Mutating a minibinder against a RecO domain

A lysine on one of the target's helices offers a binder two kinds of chemistry: a charged tip for an acid to pair with, and a hydrocarbon stem for aromatic rings to lie against. It belongs to a Parcubacteria group protein containing the N-terminal domain of RecO, a mediator of DNA replication and recombination.

The target sequence is: MSYHIYTTKGIVLSERPVREADRIYNILTRDFGLVRATALGTRKGTSKLRGHIEPFSLSYISLVRGKEHWRATSAEYIRNIPAHPSVVRPLALIEKLIQGEVSHPELFDAIEKYLESDEITLVSRILFHLGYLKEEDLNLGKKALIQAINDGLQQSHLT

The starting design, an 89-residue minibinder, is: MSEEKESRSFRDDKRYEQLIEEVLEKAKDAKSAEEAFNIIYDFVKKNGLDAAFLYQLLNAIEDYDGKEDLVDEWWKVFFRHMLKSLIQQ

Predicted starting complex, target first:
Amino acid sequence: MSYHIYTTKGIVLSERPVREADRIYNILTRDFGLVRATALGTRKGTSKLRGHIEPFSLSYISLVRGKEHWRATSAEYIRNIPAHPSVVRPLALIEKLIQGEVSHPELFDAIEKYLESDEITLVSRILFHLGYLKEEDLNLGKKALIQAINDGLQQSHLT
Amino acid sequence: MSEEKESRSFRDDKRYEQLIEEVLEKAKDAKSAEEAFNIIYDFVKKNGLDAAFLYQLLNAIEDYDGKEDLVDEWWKVFFRHMLKSLIQQ
Repeated sequence: MSYHIYTTKGIVLSERPVREADRIYNILTRDFGLVRATALGTRKGTSKLRGHIEPFSLSYISLVRGKEHWRATSAEYIRNIPAHPSVVRPLALIEKLIQGEVSHPELFDAIEKYLESDEITLVSRILFHLGYLKEEDLNLGKKALIQAINDGLQQSHLT
Repeated sequence: MSEEKESRSFRDDKRYEQLIEEVLEKAKDAKSAEEAFNIIYDFVKKNGLDAAFLYQLLNAIEDYDGKEDLVDEWWKVFFRHMLKSLIQQ
């Protein structure tokens, strides 16, 4: 069986342990949507993932597609994502609203662009690119925009 | 605090299971999802941990045996808290 290495920008959203030495990462990738990727197994490959593959990092990530899930083979750091509530809460929307490995490059680009914007802006851009806000909603005043956000969260069943 | 490194990675030893079990024990008698979430949030704060750690802890509990439905309600509280914060800004 031949393996192709795919390299994409990725935002690591979460991690969890599996088995003794493996971890699974949920990664929003620009080219492959939300993927689950393991860092296998013998620790040295994992410890040699360049750039610290950890929650709330933006990196170039190299992946090999496996039978059940992806494998992360290397990562090159781009930048930190601030661990402030105004970023963490909007990014949590990604894991709760994205289904499958469908690519959302415009969402990814918007997140990268608005990481240091206020929380309302980042939330509204995420919800817009996921189909829970309309384009005209992005131009609303603050109170009306927050109402549109509330409506979108209710439609998505997150509240 | 050295939050950027240590607070984002709480699973580098046996603490993962200890933290999950401890927070579930503290929240087990809660009478609502809101009360349970506040207990978890206070646990995170008292341990000098940040919002990213709260997020990771909720994800970890979600994968913990038989707790996924419970945690779905806690995520609703998480997002209501976000909305409340937006309104107050």

All structures here are predicted, and every verdict on binding is computed from them, not measured.

The lysine is target K96. Binder helices 4 and 5 cover the surface around it, while the binder's N-terminal region reaches toward the strand bearing target E15 and P17. Each mutant is built on the best design so far, the incumbent, and its mutations are discarded unless it takes that place. Mutated residues always belong to the binder, and the partners they touch belong to the target.

We begin with W75F and R80K, both in helix 5. W75 lies against K96, and R80 touches T159 and hydrogen bonds to its backbone. Carrying these mutations, the binder forms a predicted interaction far weaker than the incumbent's. No reliable pose emerges. Both changes look conservative, but phenylalanine offers less surface than tryptophan and lysine fewer hydrogen-bonding options than arginine, so either could matter.

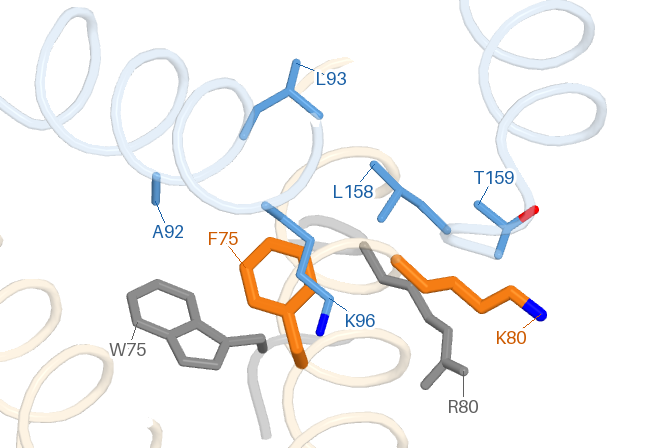
W75F and R80K are shown near target L93, K96, L158 and T159, with old side chains gray, new ones orange and target residues blue. These views use one predicted model apiece and draw its polar contacts as dashes; only those that persist from model to model count as bonds in the text.

Next come Q56E and F79L. Q56 hydrogen bonds to the backbone of L13 and E15 and touches S14 and P55, while F79 sits among A92, L93, K96 and L158. Once these mutations are made, the modelled interaction is severely undermined, and the binder's placement becomes uncertain. Glutamate cannot donate hydrogen bonds as glutamine does, and leucine may underfill the space around the ring.

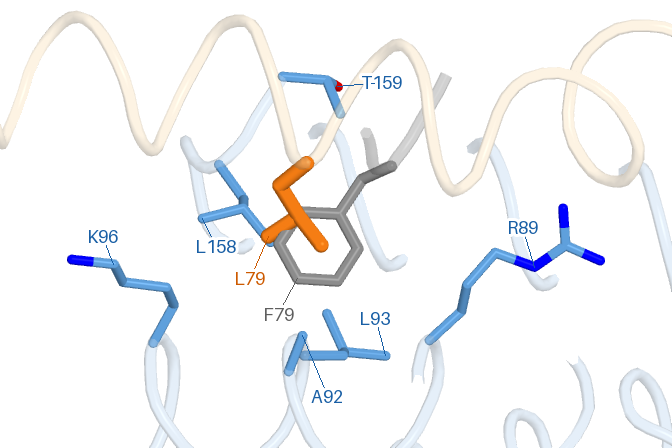
F79L is shown with target A92, L93, K96 and L158.

Take Y16R, W75F and F78Y together. Y16 rests on P17, W75 on K96, and F78 on R89 and A92. What this trio does is sharply reduce predicted binding, leaving no trustworthy pose. W75F has now appeared in two such mutants, which casts suspicion on it without isolating it.

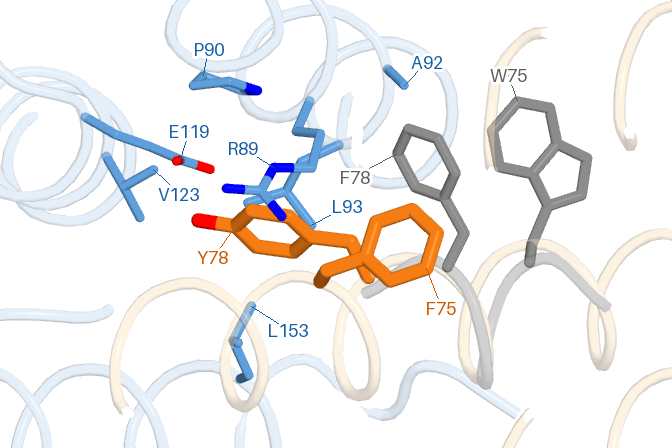
F78Y and W75F are shown with target R89, A92 and L93.

Another mutant combines D50L, A51G and L86A. D50 only grazes A83, A51 fits against P85 and V88, and L86 nestles among E119, I120, I146 and I149. With these mutations, the binder is expected to bind far worse than the incumbent, and it finds no clear position. A51G and L86A both strip nonpolar surface from the interface, and glycine may also loosen helix 4.

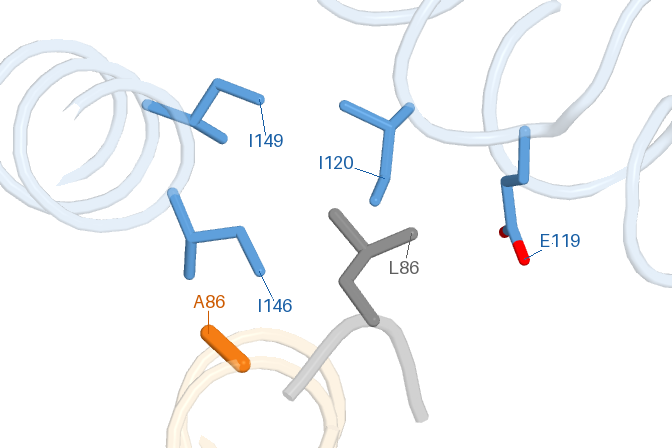
L86A is overlaid on the incumbent's pose beside target E119, I120, I146 and I149.

Consider Q56I, W75Q and K76Y. Q56 bonds to the backbone of the target strand, W75 covers K96, and K76 lies along L158 and T159. When it comes to this set, predicted binding gets much worse, with no dependable arrangement of the chains. Isoleucine has no side-chain hydrogen bonds to offer and glutamine has no ring, so more than one loss is plausible.

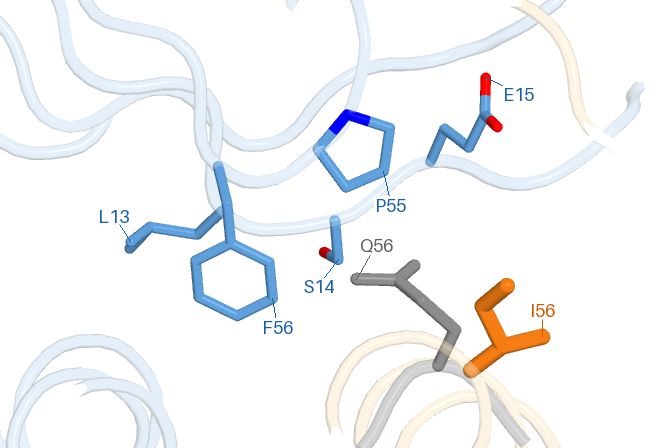
Q56I is overlaid on the incumbent's pose beside target L13, S14, E15 and P55.

Here Q56T and F78D are examined. Q56 reaches the backbone of L13 and E15, and F78 leans on R89 and A92. Computed binding is greatly diminished, and the pose is unresolved. Aspartate might seem a natural partner for R89, but it probably cannot replace a ring's broad contact. Threonine, though polar, may be too short to reach the strand.

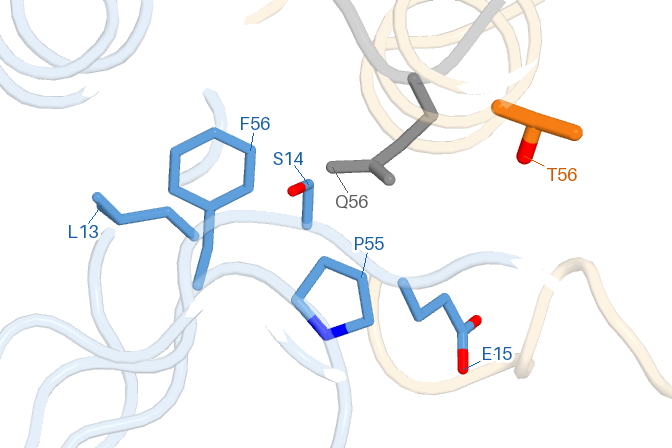
Q56T is overlaid on the incumbent's pose beside target L13, S14, E15 and P55.

Now take R8Y and R80T. R8, in helix 1, brushes P55 and A83, and R80 holds T159 at the target's C-terminus. Carrying this pair, the binder forms a much weaker modelled interaction than the incumbent does. With no credible pose, contacts cannot explain the result, though losing the long, positive R80 beside the chain end is one possibility.

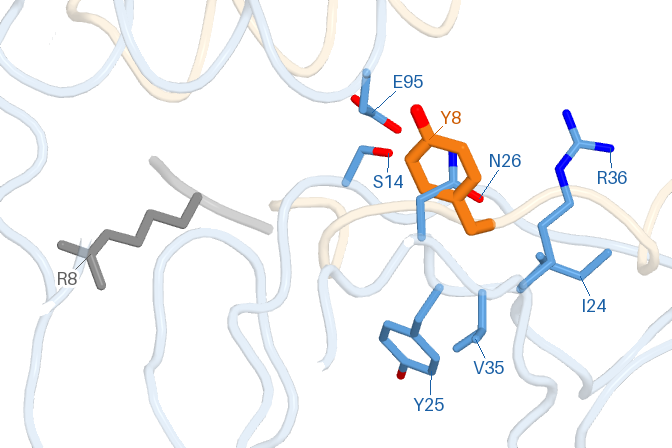
R8Y is overlaid on the incumbent's pose, with target S14, Y25, R36 and E95 among the residues drawn.

The next pair is A51F and F79M. A51 faces P85 and V88, and F79 spans A92, L93, K96 and L158. Once they are made, the predicted interaction is badly undermined. F51 adds contact with R89, but M79 no longer reaches K96, and binder E62 loses its salt bridge to that lysine. Small gains elsewhere, including a hydrogen bond from binder Q89 to target E119, apparently do not repay the weaker hold on K96.

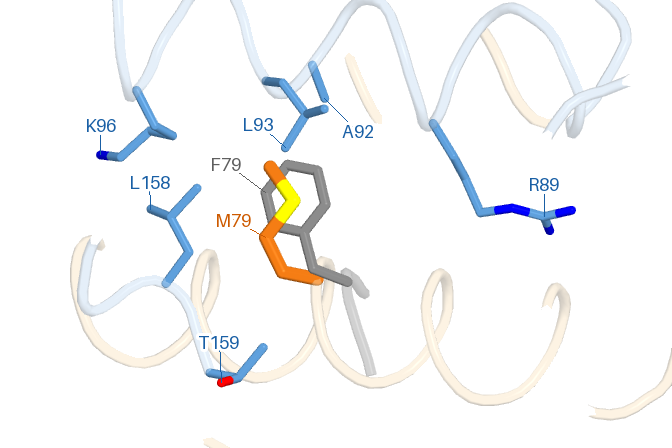
F79M is shown with target A92, L93, K96 and L158.

L83T and L86W lie near the end of helix 5, where L83 touches N150 and L86 contacts E119, I120, I146 and I149. Their effect is to cut predicted binding steeply. Locally things look good: T83 hydrogen bonds to N150, and W86 bonds to E119 and reaches V123. However, binder R80 and Q89 lose their backbone hydrogen bonds with target T159 and K142. The bulky tryptophan may nudge the helix, a reminder that new contacts can cost old ones.

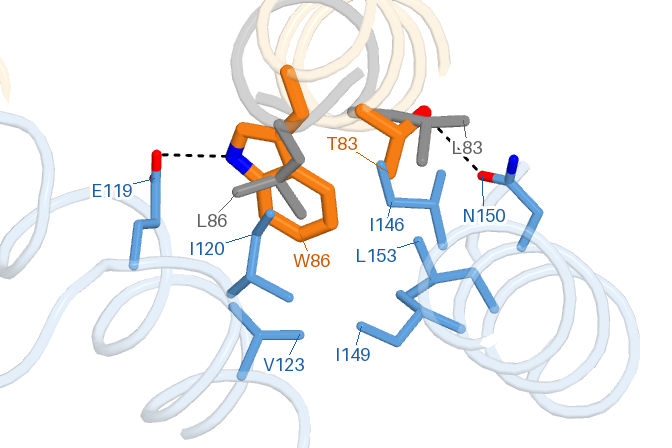
L86W and L83T are shown with target E119, I120, V123, I146 and N150.

Turn to R11V, N59R and R80N. R11 forms a salt bridge with E15 and a backbone hydrogen bond with R23, N59 skims S14 and E95, and R80 holds T159. With these mutations, the binder is predicted to bind far worse than the incumbent, without a settled pose. Valine cannot keep the salt bridge, and position 80 again loses its arginine, but the blame cannot be divided.

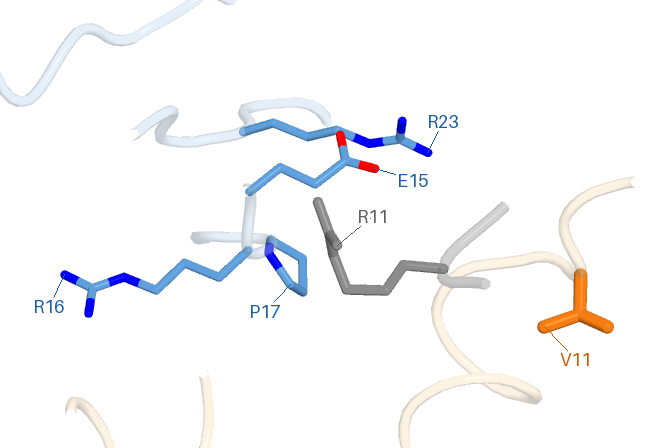
R11V is overlaid on the incumbent's pose beside target E15, R16, P17 and R23.

Then we have A52E, E62Q and K76M. A52 tucks against F56 and A83, E62 pairs with K96, and K76 touches L158 and T159. As for this combination, expected binding gets far worse, and the complex is poorly defined. A52E puts a charge against a nonpolar patch and E62Q removes one from a salt bridge, both plausible penalties.

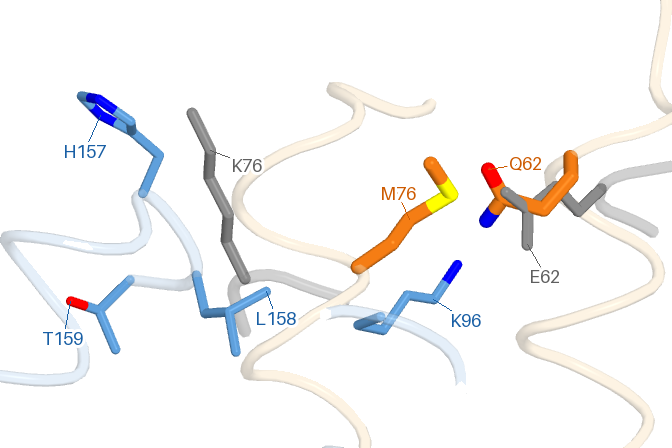
K76M and E62Q are overlaid on the incumbent's pose beside target K96, H157, L158 and T159.

Here R8M is examined with F79L. R8 has only glancing contact with P55 and A83, whereas F79 is surrounded by A92, L93, K96 and L158. Modelled binding is strongly diminished. M8 makes no lasting contact, L79 loses L93, and the binder shifts, costing Q56 its hydrogen bond to target L13. Leucine and methionine at 79 each miss part of what phenylalanine covers, which suggests that the ring's shape matters.

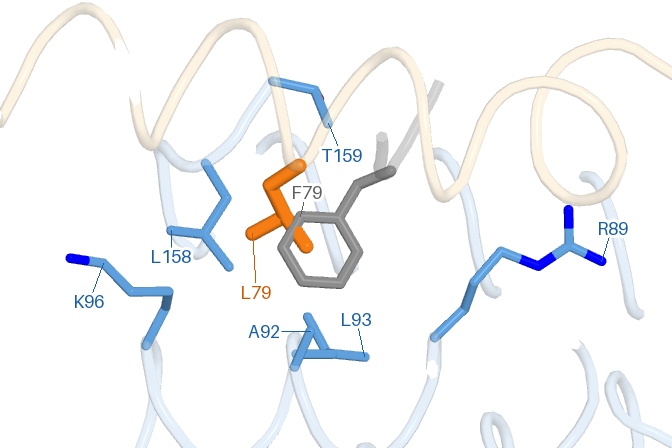
F79L is shown with target R89, A92, L93, K96 and L158.

Y55F and W75L follow. Y55 lies against F56, V88 and A92 and hydrogen bonds to E95, while W75 flanks K96. Carrying both mutations, the binder forms a computed interaction far weaker than the incumbent's, and no convincing pose appears. Phenylalanine lacks the hydroxyl that meets E95, and leucine, like the earlier replacements at 75, is smaller than tryptophan.

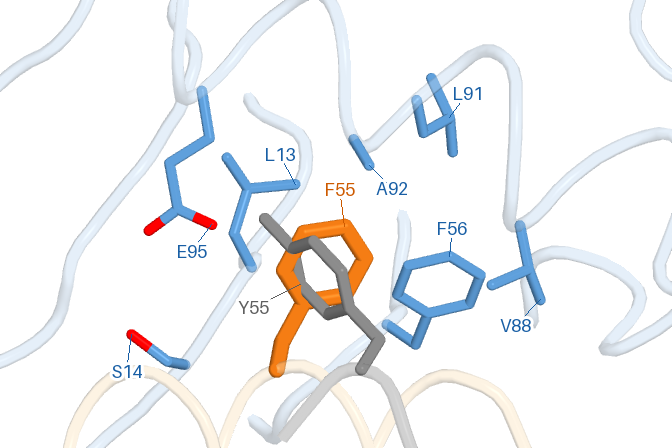
Y55F is shown with target F56, V88, A92 and E95.

Consider S9D, F79H and H81F. S9 is just within reach of E15, F79 occupies the patch between L93 and L158, and H81 has no regular partner. Once these mutations are made, the predicted interaction is heavily undermined, and the pose is in doubt. Histidine keeps a ring but may be too small and polar for this patch, and D9 could repel target E15.

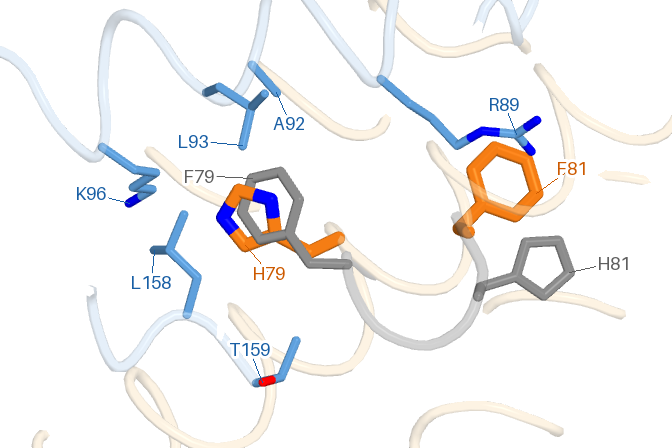
F79H and H81F are overlaid on the incumbent's pose, with target A92, L93, K96 and L158 drawn.

Next are D63Q, F78M and Q89N. D63 forms a salt bridge with target R16, F78 lies on target R89 and A92, and binder Q89 has a backbone hydrogen bond with K142. What these mutations do is greatly reduce expected binding, leaving no well-supported pose. Losing a charge pair and an aromatic face together could account for it.

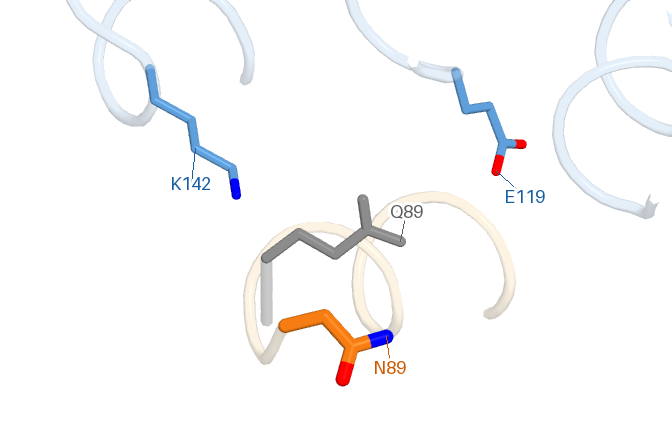
Q89N is shown with target E119 and K142.

Now take Y16R, K46E and F78Y. Y16 touches P17, K46 in helix 3 has no steady partner, and F78 meets R89 and A92. Carrying these mutations, the binder is predicted to bind better than the incumbent, and all three are carried forward. Binder R16 forms a salt bridge with E15, and Y78 keeps the old ring's contacts. Binder I87 and Q89 gain contacts with I146 and E119, while Q56 and R80 lose their hydrogen bonds to the E15 and T159 backbone. The new charge pair may help, though no mutation is isolated. Since Y16R and F78Y also appeared with W75F, that mutation looks the likelier cause of the earlier decline.

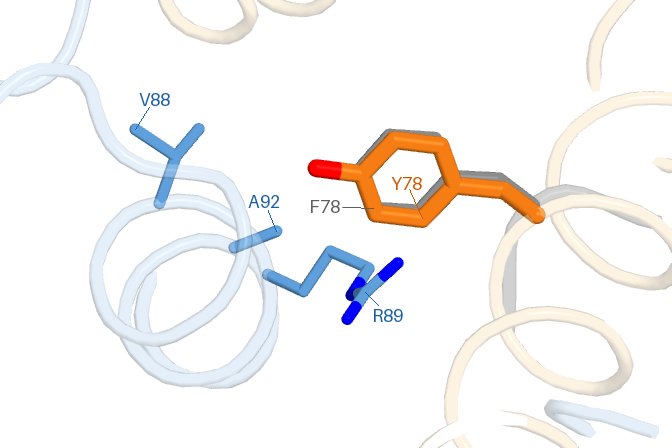
F78Y is shown with target V88, R89 and A92.

On this new incumbent we try F10L and D13P. F10 has no consistent target contact, while D13, in helix 2, touches R43 and forms salt bridges with R23 and R43. When it comes to this pair, predicted binding gets better, and both mutations are kept. P13 rests against P17 and R43, and L10 grazes P17. Binder R11 regains its salt bridge with E15 and now lies against R23. Proline may stiffen the start of the helix and position the preceding loop, outweighing the lost salt bridges, though L10 could also contribute.

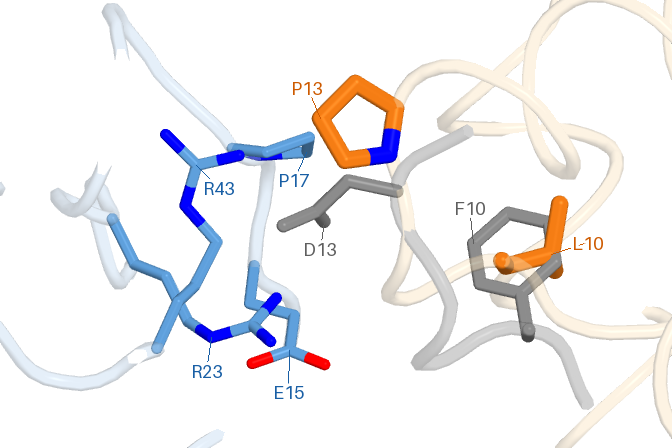
D13P and F10L are shown with target E15, P17, R23 and R43.

Here D50Y and M82I are examined. D50 makes slight contact with A83, and M82 extends between R89 and V123. Computed binding is greatly diminished, so the incumbent stands. Y50 still only brushes A83, I82 loses V123, and binder K76 loses L158. The shorter, branched isoleucine probably cannot match methionine's reach, although D50Y may share the blame.

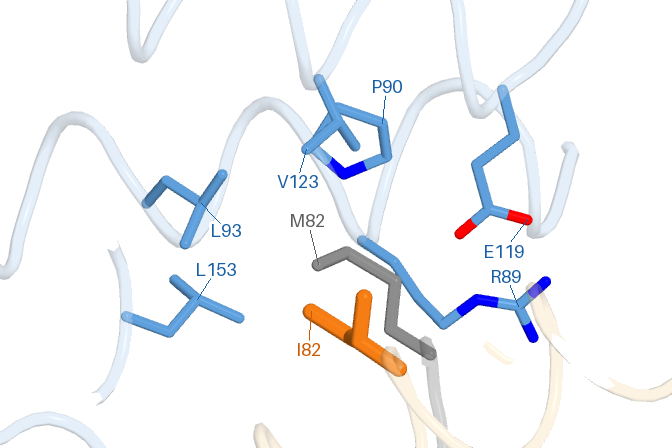
M82I is shown with target R89, L93, V123 and L153.

The best design overall carries F10L, D13P, Y16R, K46E and F78Y. It is predicted to bind far better than the starting design, with a confidently modelled interface.

Its sequence is: MSEEKESRSLRDPKRREQLIEEVLEKAKDAKSAEEAFNIIYDFVKENGLDAAFLYQLLNAIEDYDGKEDLVDEWWKVYFRHMLKSLIQQ

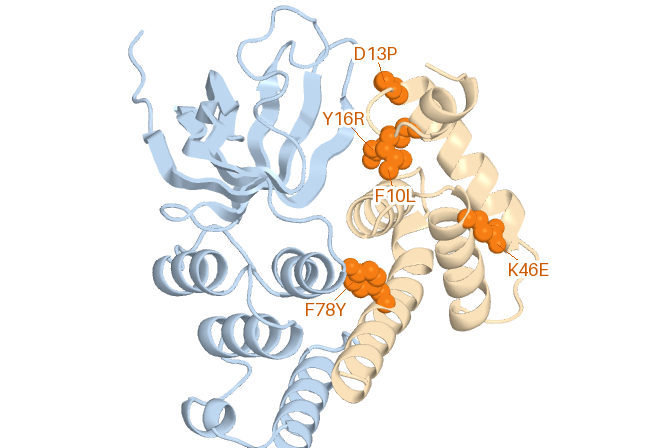
The final complex is shown with the target pale blue, the binder pale orange and the side chains that differ from the start as orange spheres.

What, then, does this target want? Because the mutations always come in groups, each preference is an inference. The predictions favor an aromatic core on the binder: W75 and F79 against target K96 and its nonpolar neighbors, tyrosine or phenylalanine at 78 over target R89 and A92, and Y55 with its hydroxyl at target E95. They favor small alanines at binder positions 51 and 52, a long methionine at 82 reaching target V123, and leucines at 83 and 86, the latter among the target's isoleucines.

Around that core, the predictions favor binder Q56 at the target strand, E62 and D63 opposite target K96 and R16, and K76 and R80 at the target's C-terminus. Near target E15 and P17 they favor binder arginines at 11 and 16, with proline at 13. They argue against shrinking the core rings, enlarging the snugly fitted residues, placing charge on nonpolar patches, and neutralizing the acids that pair with target K96 and R16.